# Design review: a minibinder against a Faecalibacterium Tat pathway signal sequence protein

The target was the Tat (twin-arginine translocation) pathway signal sequence protein from Faecalibacterium, or possibly one domain of it.

Target sequence: MKNITRRGFLQLMAATALVCATAPLTGCGKKNKKKLIIGTWYRQGSDDLAFTIYDDGTCMIDNDYGKGTWSIANEDQFTLTGFYGNSEIFTIIAIDKKSVTFGPPNADKNTDQTIVFWHTAEDAKNNAG

Starting binder sequence: QPSPSYLRAFYIKELRKAYKRLLREGVKNREERFRKFVEFAKSYGIDYEFAKKAFEHREKEFQ

Co-folded model of the target and the binder:
């Protein structure tokens, strides 16, 4: 297995995404992102659980009645639904086995308006910036 | 630093903490508690209607 840094891995994911974008088969990036998004997520710089994405299409924020649903459309538009009657839409700027970076709806991949989440509290804290 | 409004769902836990802090600080009057809660939510770019629903949620939970 290649040794890469977290930044190198994100750069590799960006290069992989370019290859997928040029491939004749549709949906390859979407299926991969659906597998990668499942699990618990901690906001960068925090050890508090921020949200959980379940394989059955449901999600949870704040461990209570806000349980909602999620989906991914157009390869990279991630939607959370059911929170106080609202839907929230994010662009998946980058995602790998450890982290996800979101931007605003339909964001340019070069946007500087991002937020990062990690699968573990340890990584979220260690990457506080 | 204020977050863009598209992140408001990710602040539900912080809003809950803010609500509990108001109770801990002795803000017993519901109208004053609401005003201070909404002001806190605005500092994160969270719109009034979302903040109102979040406040009502915590009123139901803790009151």
């Amino acid at each position: 297995m290649k040794n890469i840094t977290r930044r190198g891995f994100l750069q590799l994911m960006a290069a992989t995404a370019l290859v997928c974008a040029t491939a004749p088969l549709t949906g390859c990036g979407k299926k991969n992102k659906k597998k990668l998004i499942i699990g618990t997520w901690y906001r960068q710089g925090s050890d508090d659980l921020a949200f959980t994405i379940y394989d059955d299409g449901t999600c949870m924020i704040d461990n209570d009645y806000g349980k909602g649903t999620w989906s991914i459309a157009n390869e990279d538009q991630f939607t959370l639904t059911g929170f106080y009657g609202n839907s929230e839409i994010f662009t998946i700027i980058a995602i790998d086995k450890k982290s996800v970076t979101f931007g605003p709806p339909n964001a340019d991949k070069n946007t500087d308006q991002t937020i990062v989440f990690w699968h573990t509290a340890e990584d979220a804290k260690n990457n506080a910036g | 630093q204020p977050s863009p409004s598209y992140l408001r769902a990710f602040y539900i836990k912080e809003l809950r903490k803010a609500y509990k802090r108001l109770l801990r600080e002795g803000v017993k009057n519901r109208e004053e508690r609401f005003r201070k809660f909404v002001e806190f939510a605005k500092s994160y770019g969270i719109d009034y209607e979302f903040a109102k629903k979040a406040f009502e949620h915590r009123e139901k939970e803790f009151q």

All structures and binding outcomes described here were computed rather than measured.

## Phenylalanine 62 to leucine

For the phenylalanine 62 to leucine variant, predicted binding was about the same. Neither side chain, in the binder's third helix, kept any lasting contact with the target, which probably explained the indifference. Binder Arg16 gained a salt bridge to target Asp62, but the starting design remained the current lead.

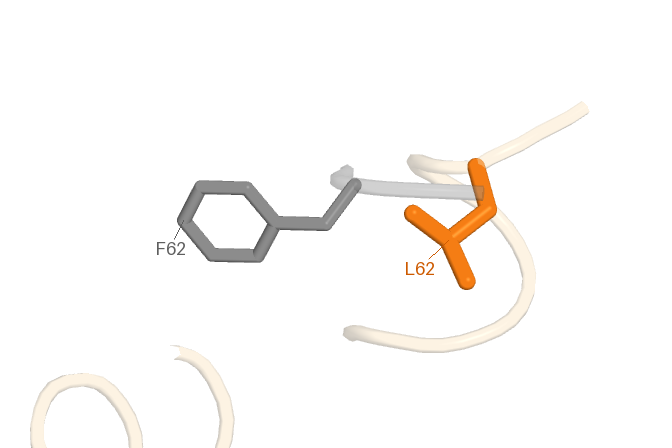
Phenylalanine 62 (gray) to leucine (orange), with no target residue (blue in other close-ups) near enough to draw. Each close-up shows one of several predicted models, with close polar atoms joined by dashes; some don't hold up in repeat predictions, and the text doesn't count them.

## Lysine 13 to glycine

The binder was changed from lysine 13 to glycine, with no net effect on modelled binding. The first-helix lysine had hydrogen-bonded to the backbone of target Leu49, whereas glycine only grazed target Asp62. Binder Tyr11 also lost its hydrogen bond to target Arg43. Neither bond appeared essential, and the substitution was set aside.

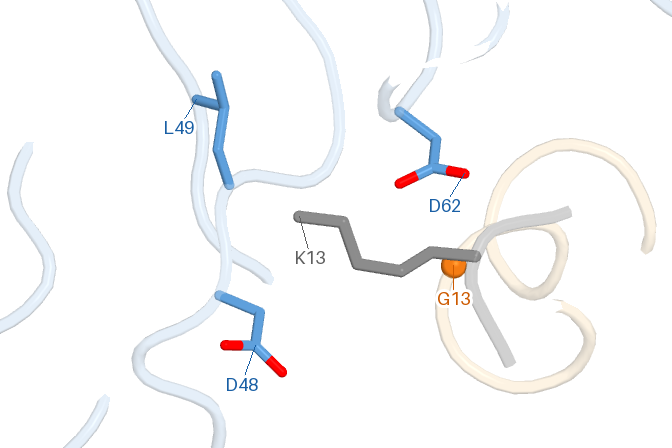
Lysine 13 to glycine, with target Asp48, Leu49 and Asp62.

## Histidine 57 to tyrosine

The histidine 57 to tyrosine substitution seemed to do little for predicted binding and was not kept. From the third helix, histidine had rested against target Tyr65 and Tyr84 and hydrogen-bonded to the latter. Tyrosine retained only the Tyr84 packing, and binder Lys53 lost its hydrogen bond to that residue's backbone. Another aromatic ring was apparently an adequate replacement.

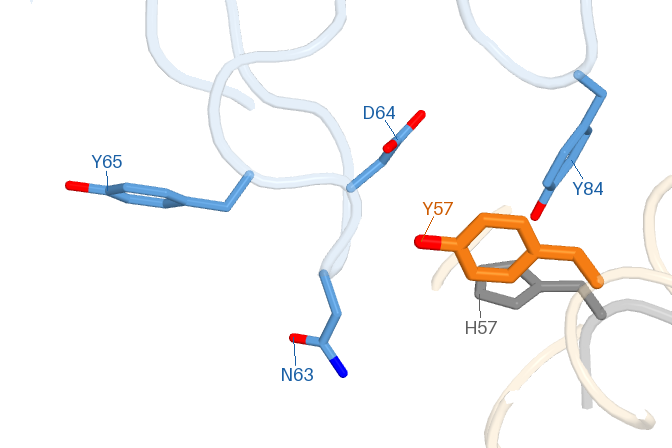
Histidine 57 to tyrosine, with target Asn63, Asp64, Tyr65 and Tyr84.

## Tyrosine 6 to tryptophan

Tyrosine 6 to tryptophan strengthened predicted binding, and the variant became the current lead. The first-helix tyrosine had lain against target Phe90, Gly103, Pro104 and Pro105, with a hydrogen bond to the backbone of target Gln113. Tryptophan gave up that bond and the Pro105 contact but added packing against target Phe102, Gln113, Thr114 and Ile115. Its larger ring probably covered this mostly nonpolar patch more fully.

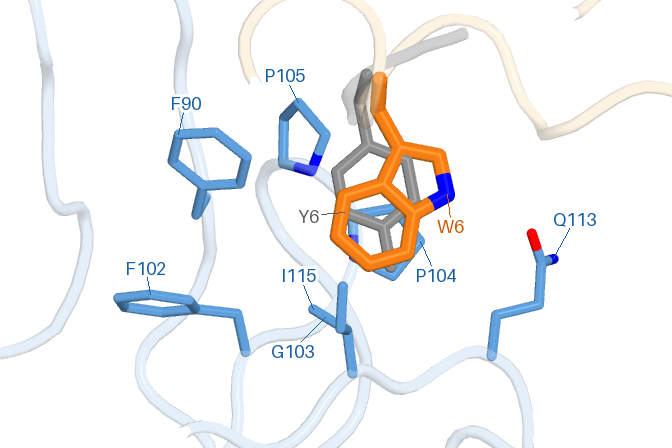
Tyrosine 6 to tryptophan, with target residues including Phe90, Phe102, Pro104 and Ile115.

## Phenylalanine 10 to tyrosine

Carrying phenylalanine 10 to tyrosine, the binder was predicted to bind worse than the current lead, which stayed in place. Phenylalanine, a helical turn from binder Trp6, had nestled among target Phe51, Phe90 and Phe117. The variant could not be positioned reliably, so its contacts were unknown. Burying a hydroxyl among nonpolar rings may have been costly.

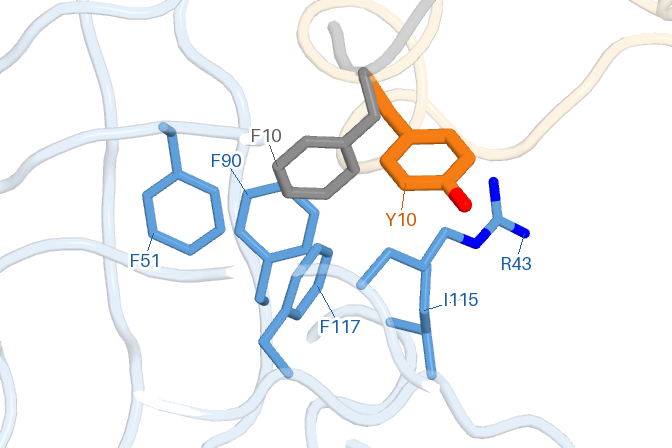
Phenylalanine 10 to tyrosine, overlaid on the earlier pose beside target Phe51, Phe90 and Phe117.

## Histidine 57 to glutamate

Histidine 57 to glutamate was flagged in the prediction as probably far looser than the current lead, and was dropped. Histidine had packed against target Tyr65 and Tyr84, but no dependable arrangement emerged for glutamate. Unlike tyrosine, it removed the ring and introduced a negative charge near target Asp64, either of which could have been responsible.

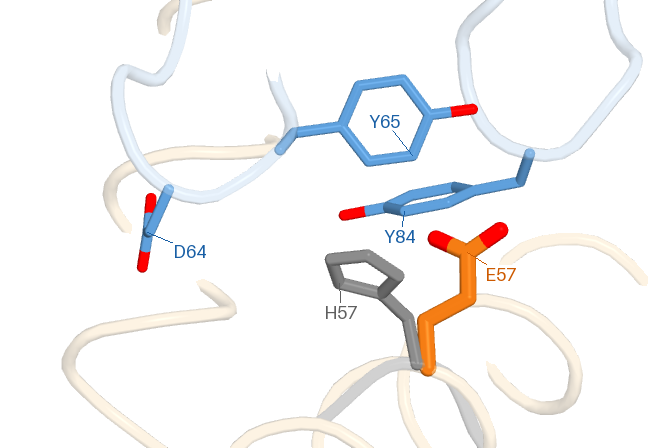
Histidine 57 to glutamate, overlaid on the earlier pose beside target Asp64, Tyr65 and Tyr84.

## Alanine 9 to valine

For the alanine 9 to valine variant, computed binding was far better, and it became the current lead with Trp6 retained. The first-helix alanine had touched only target Glu88, while valine also reached target Ile61 and Phe83, probably filling a hydrophobic gap. Elsewhere, the backbone of binder Phe10 gained a hydrogen bond to target Arg43, and binder Lys13 lost its bond to target Leu49.

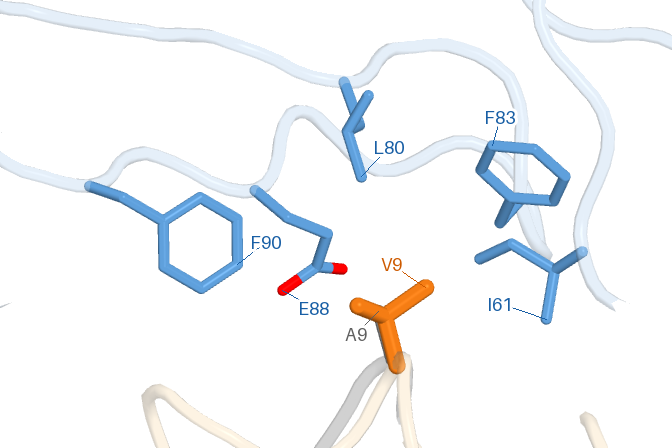
Alanine 9 to valine, with target Ile61, Leu80, Phe83, Glu88 and Phe90.

## Phenylalanine 10 to methionine

The binder was changed from phenylalanine 10 to methionine, and a large impairment of predicted binding followed. Methionine still met target Phe51, Phe90 and Phe117, but lost the packing against target Leu80 and the backbone bond to target Arg43. A flexible chain probably fitted this pocket less well than a flat ring. Despite new contacts from binder Trp6 and Lys13, the variant was discarded.

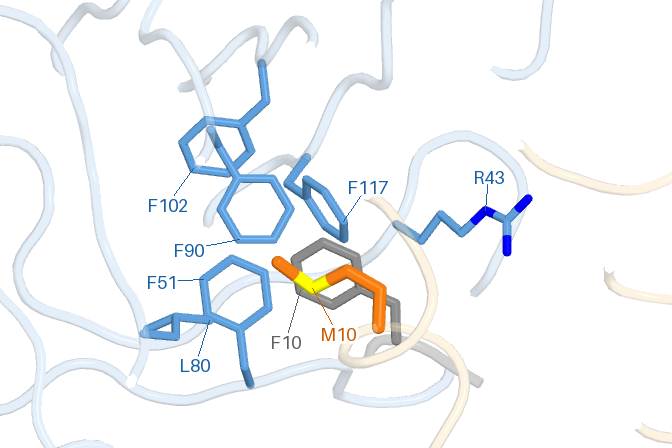
Phenylalanine 10 to methionine, with target residues including Arg43, Phe51, Leu80 and Phe117.

## Phenylalanine 10 to isoleucine

The phenylalanine 10 to isoleucine substitution seemed to hurt modelled binding badly and was not adopted. Isoleucine also kept the target's phenylalanines while losing its Leu80 and Arg43. The binder shifted on the target, perhaps because the short, branched side chain sat awkwardly. Binder Lys17 gained a salt bridge to target Asp48, but binder Glu14 approached the same negative charge.

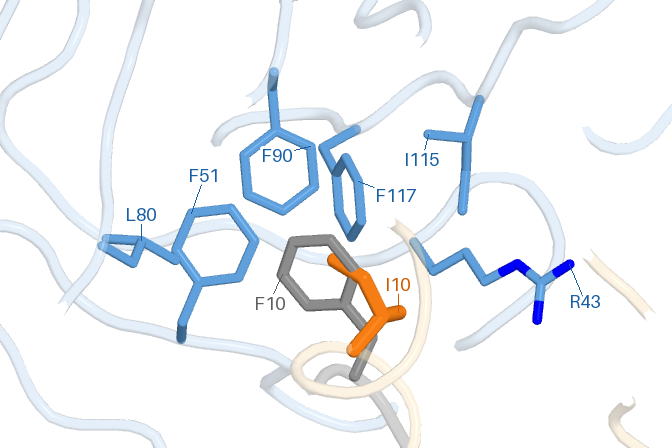
Phenylalanine 10 to isoleucine, with target residues including Phe51, Leu80, Phe90 and Phe117.

## Lysine 53 to tyrosine

Lysine 53 to tyrosine weakened predicted binding, so lysine stayed. Both side chains leaned on target Tyr84 from the third helix, but only lysine hydrogen-bonded to its backbone. Binder His57 also lost its bond to Tyr84, while binder Phe10 and Tyr11 lost packing against target Leu80 and Arg43, respectively. The missing hydrogen bonds may have contributed, although similar losses had been tolerated with tyrosine at position 57.

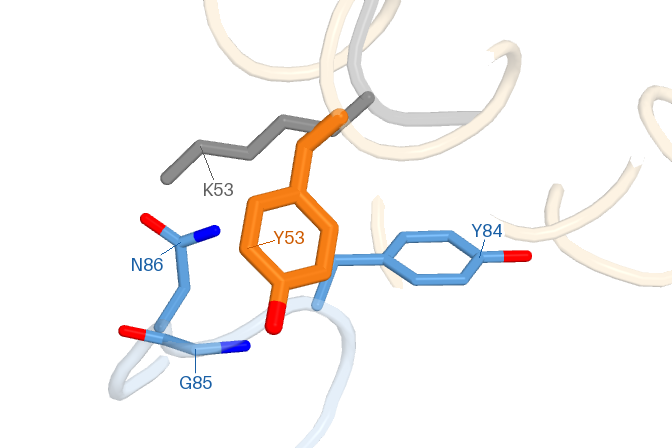
Lysine 53 to tyrosine, with target Tyr84, Gly85 and Asn86.

## Phenylalanine 50 to leucine

Carrying phenylalanine 50 to leucine, the binder was expected to bind worse than the current lead and went no further. Leucine still contacted target Tyr84 from the third helix, but probably offered less suitable surface than an aromatic ring. Among other changes, binder Phe10 left target Leu80, and binder Glu61 came near the similarly charged target Asp64.

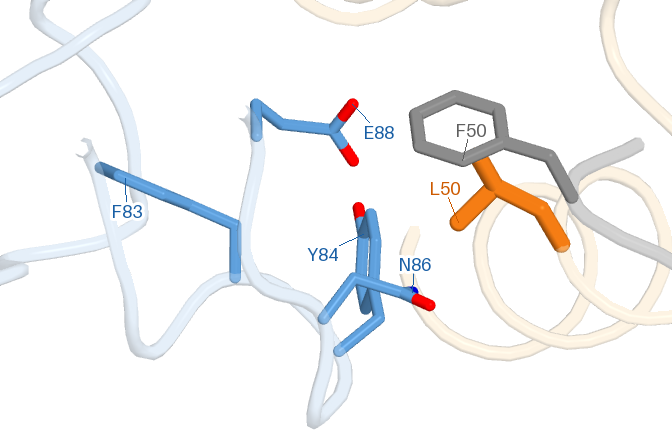
Phenylalanine 50 to leucine, with target Phe83, Tyr84, Asn86 and Glu88.

## Phenylalanine 50 to valine

Phenylalanine 50 to valine was flagged by the computation as probably far looser than the current lead, and was rejected. Where phenylalanine had packed against target Tyr84, valine merely brushed it and target Asn86. Binder Phe10 again lost target Leu80. The decline from phenylalanine through leucine to valine suggested that this position needed bulk and reach.

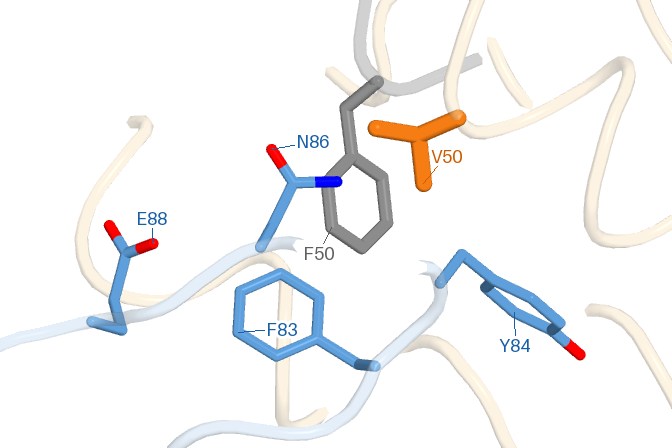
Phenylalanine 50 to valine, with target Phe83, Tyr84, Asn86 and Glu88.

## Phenylalanine 10 to leucine

For the phenylalanine 10 to leucine variant, predicted binding was far worse, and the current lead stood. Like methionine and isoleucine, leucine touched target Phe51, Phe90 and Phe117 without the Leu80 contact or the Arg43 bond. Hydrophobicity alone seemed insufficient in a pocket that apparently favored an unsubstituted aromatic ring.

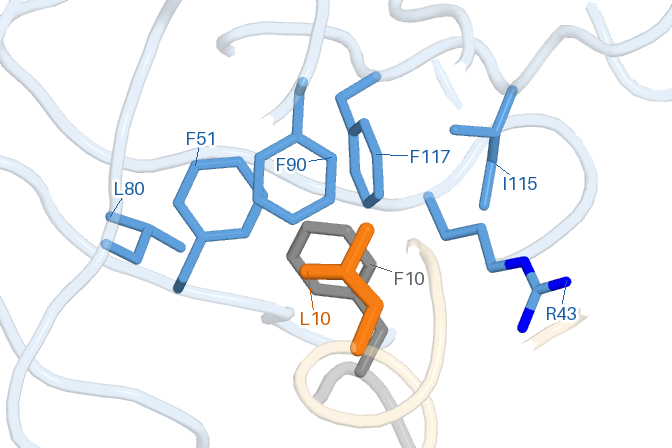
Phenylalanine 10 to leucine, with target residues including Phe51, Leu80, Phe90 and Phe117.

## Arginine 16 to histidine

The binder was changed from arginine 16 to histidine with no net effect on computed binding, so arginine stayed. This first-helix position exchanged packing against target Asp64 for hydrogen bonds to target Asp62 and Tyr84 and contact with target Tyr65. Binder Lys20 also gained a salt bridge to Asp64. The contacts did not explain why these additions brought no advantage.

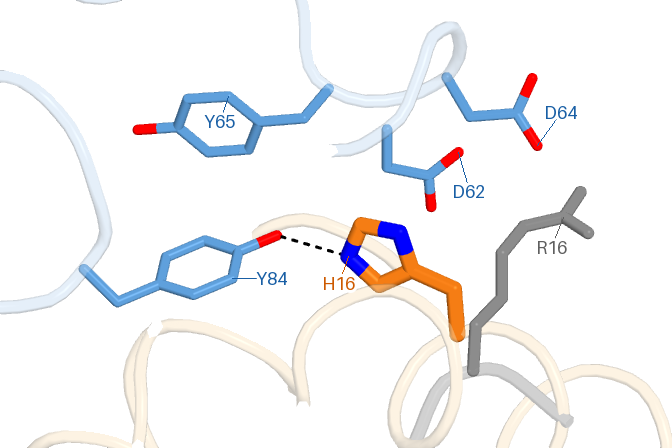
Arginine 16 to histidine, with target Asp62, Asp64, Tyr65 and Tyr84.

## Glutamate 61 to lysine

The glutamate 61 to lysine substitution seemed to help predicted binding, and it joined Trp6 and Val9 in the current lead. The third-helix glutamate had lacked a stable partner. Lysine packed against target Asp64, formed a salt bridge with it and hydrogen-bonded to its backbone. Binder Arg16 and Arg58 gained salt bridges to target Asp62, although binder Phe10 lost its bond to target Arg43. Positive charge probably complemented this acidic loop.

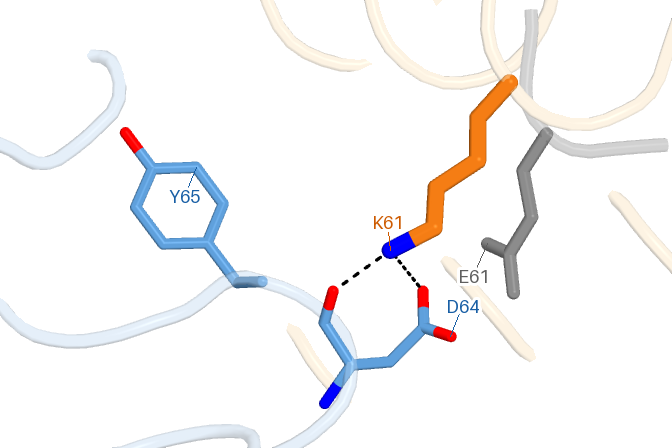
Glutamate 61 to lysine, with target Asp64 and Tyr65.

## Histidine 57 to phenylalanine

Histidine 57 to phenylalanine left modelled binding essentially unchanged and was not carried forward. Phenylalanine preserved the packing against target Tyr65 and Tyr84 without the hydrogen bond to Tyr84. Alongside the tyrosine and glutamate variants, this suggested that the ring mattered more than the bond.

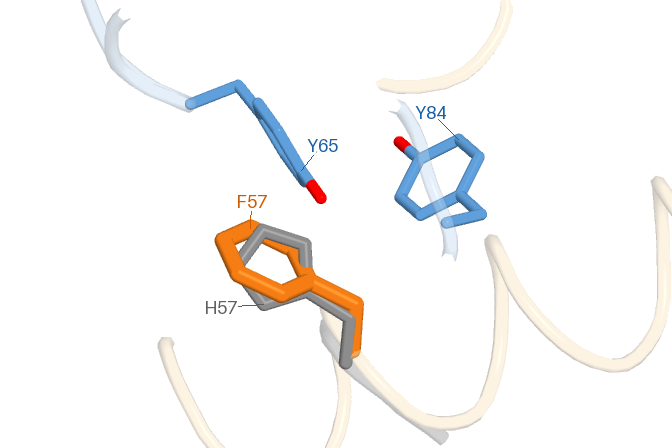
Histidine 57 to phenylalanine, with target Tyr65 and Tyr84.

## Isoleucine 12 to serine

Carrying isoleucine 12 to serine, the binder was predicted to bind worse than the current lead, so isoleucine was retained. From the first helix, it had packed against target Asp62, Phe83 and Tyr84. Serine hydrogen-bonded to Asp62 and touched target Tyr65, but lost Phe83 and Tyr84, while binder Arg58 lost its salt bridge to Asp62. The new polar contact probably could not replace the nonpolar packing.

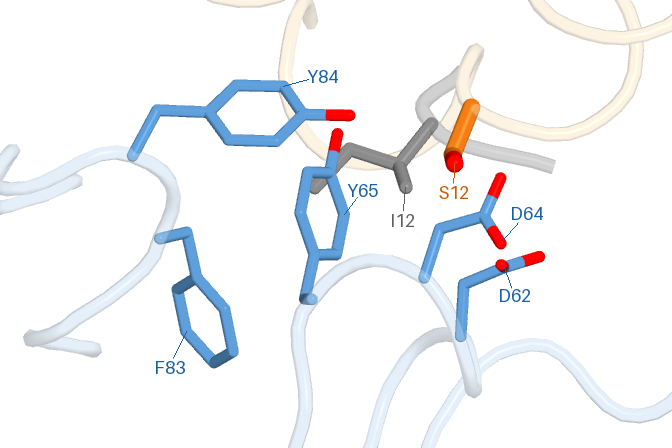
Isoleucine 12 to serine, with target Asp62, Asp64, Tyr65, Phe83 and Tyr84.

## The final design and what the predictions favored

The best design combined tyrosine 6 to tryptophan, alanine 9 to valine and glutamate 61 to lysine. It was predicted to bind far better than the starting design, with a confidently modelled interface.

Final binder sequence: QPSPSWLRVFYIKELRKAYKRLLREGVKNREERFRKFVEFAKSYGIDYEFAKKAFEHREKKFQ

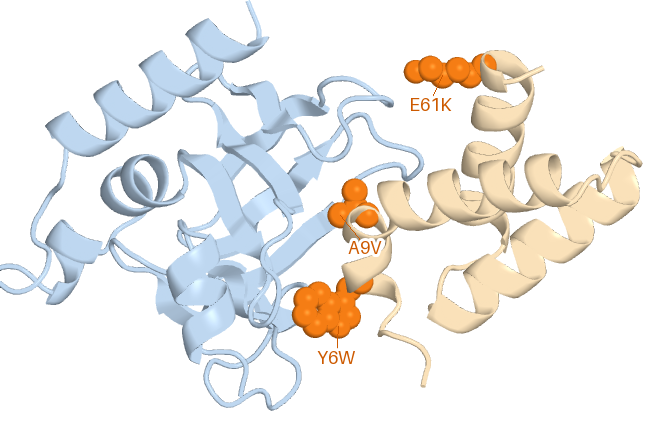
The final complex, with the target pale blue, the binder pale orange and the substituted side chains as orange spheres.

On the binder's first helix, the predictions favored closely fitted nonpolar side chains: tryptophan at position 6 over target Phe90, Phe102 and Ile115, valine at 9 against target Ile61 and Phe83, and isoleucine at 12 beside target Phe83 and Tyr84. Phenylalanine at 10, among target Phe51, Phe90 and Phe117, outperformed every replacement tried.

On the third helix, they favored surrounding target Tyr84 with phenylalanine at 50, lysine at 53 and an aromatic ring at 57. Lysine at 61 suited the target's acidic Asp62–Asp64 loop, which the untested binder Arg58 also engaged. Binder positions 13, 16 and 62 each tolerated the one substitution tried.

The predictions argued against aliphatic side chains or an added hydroxyl at 10, serine at 12, smaller residues at 50, tyrosine at 53, and negative charge at 57 or 61.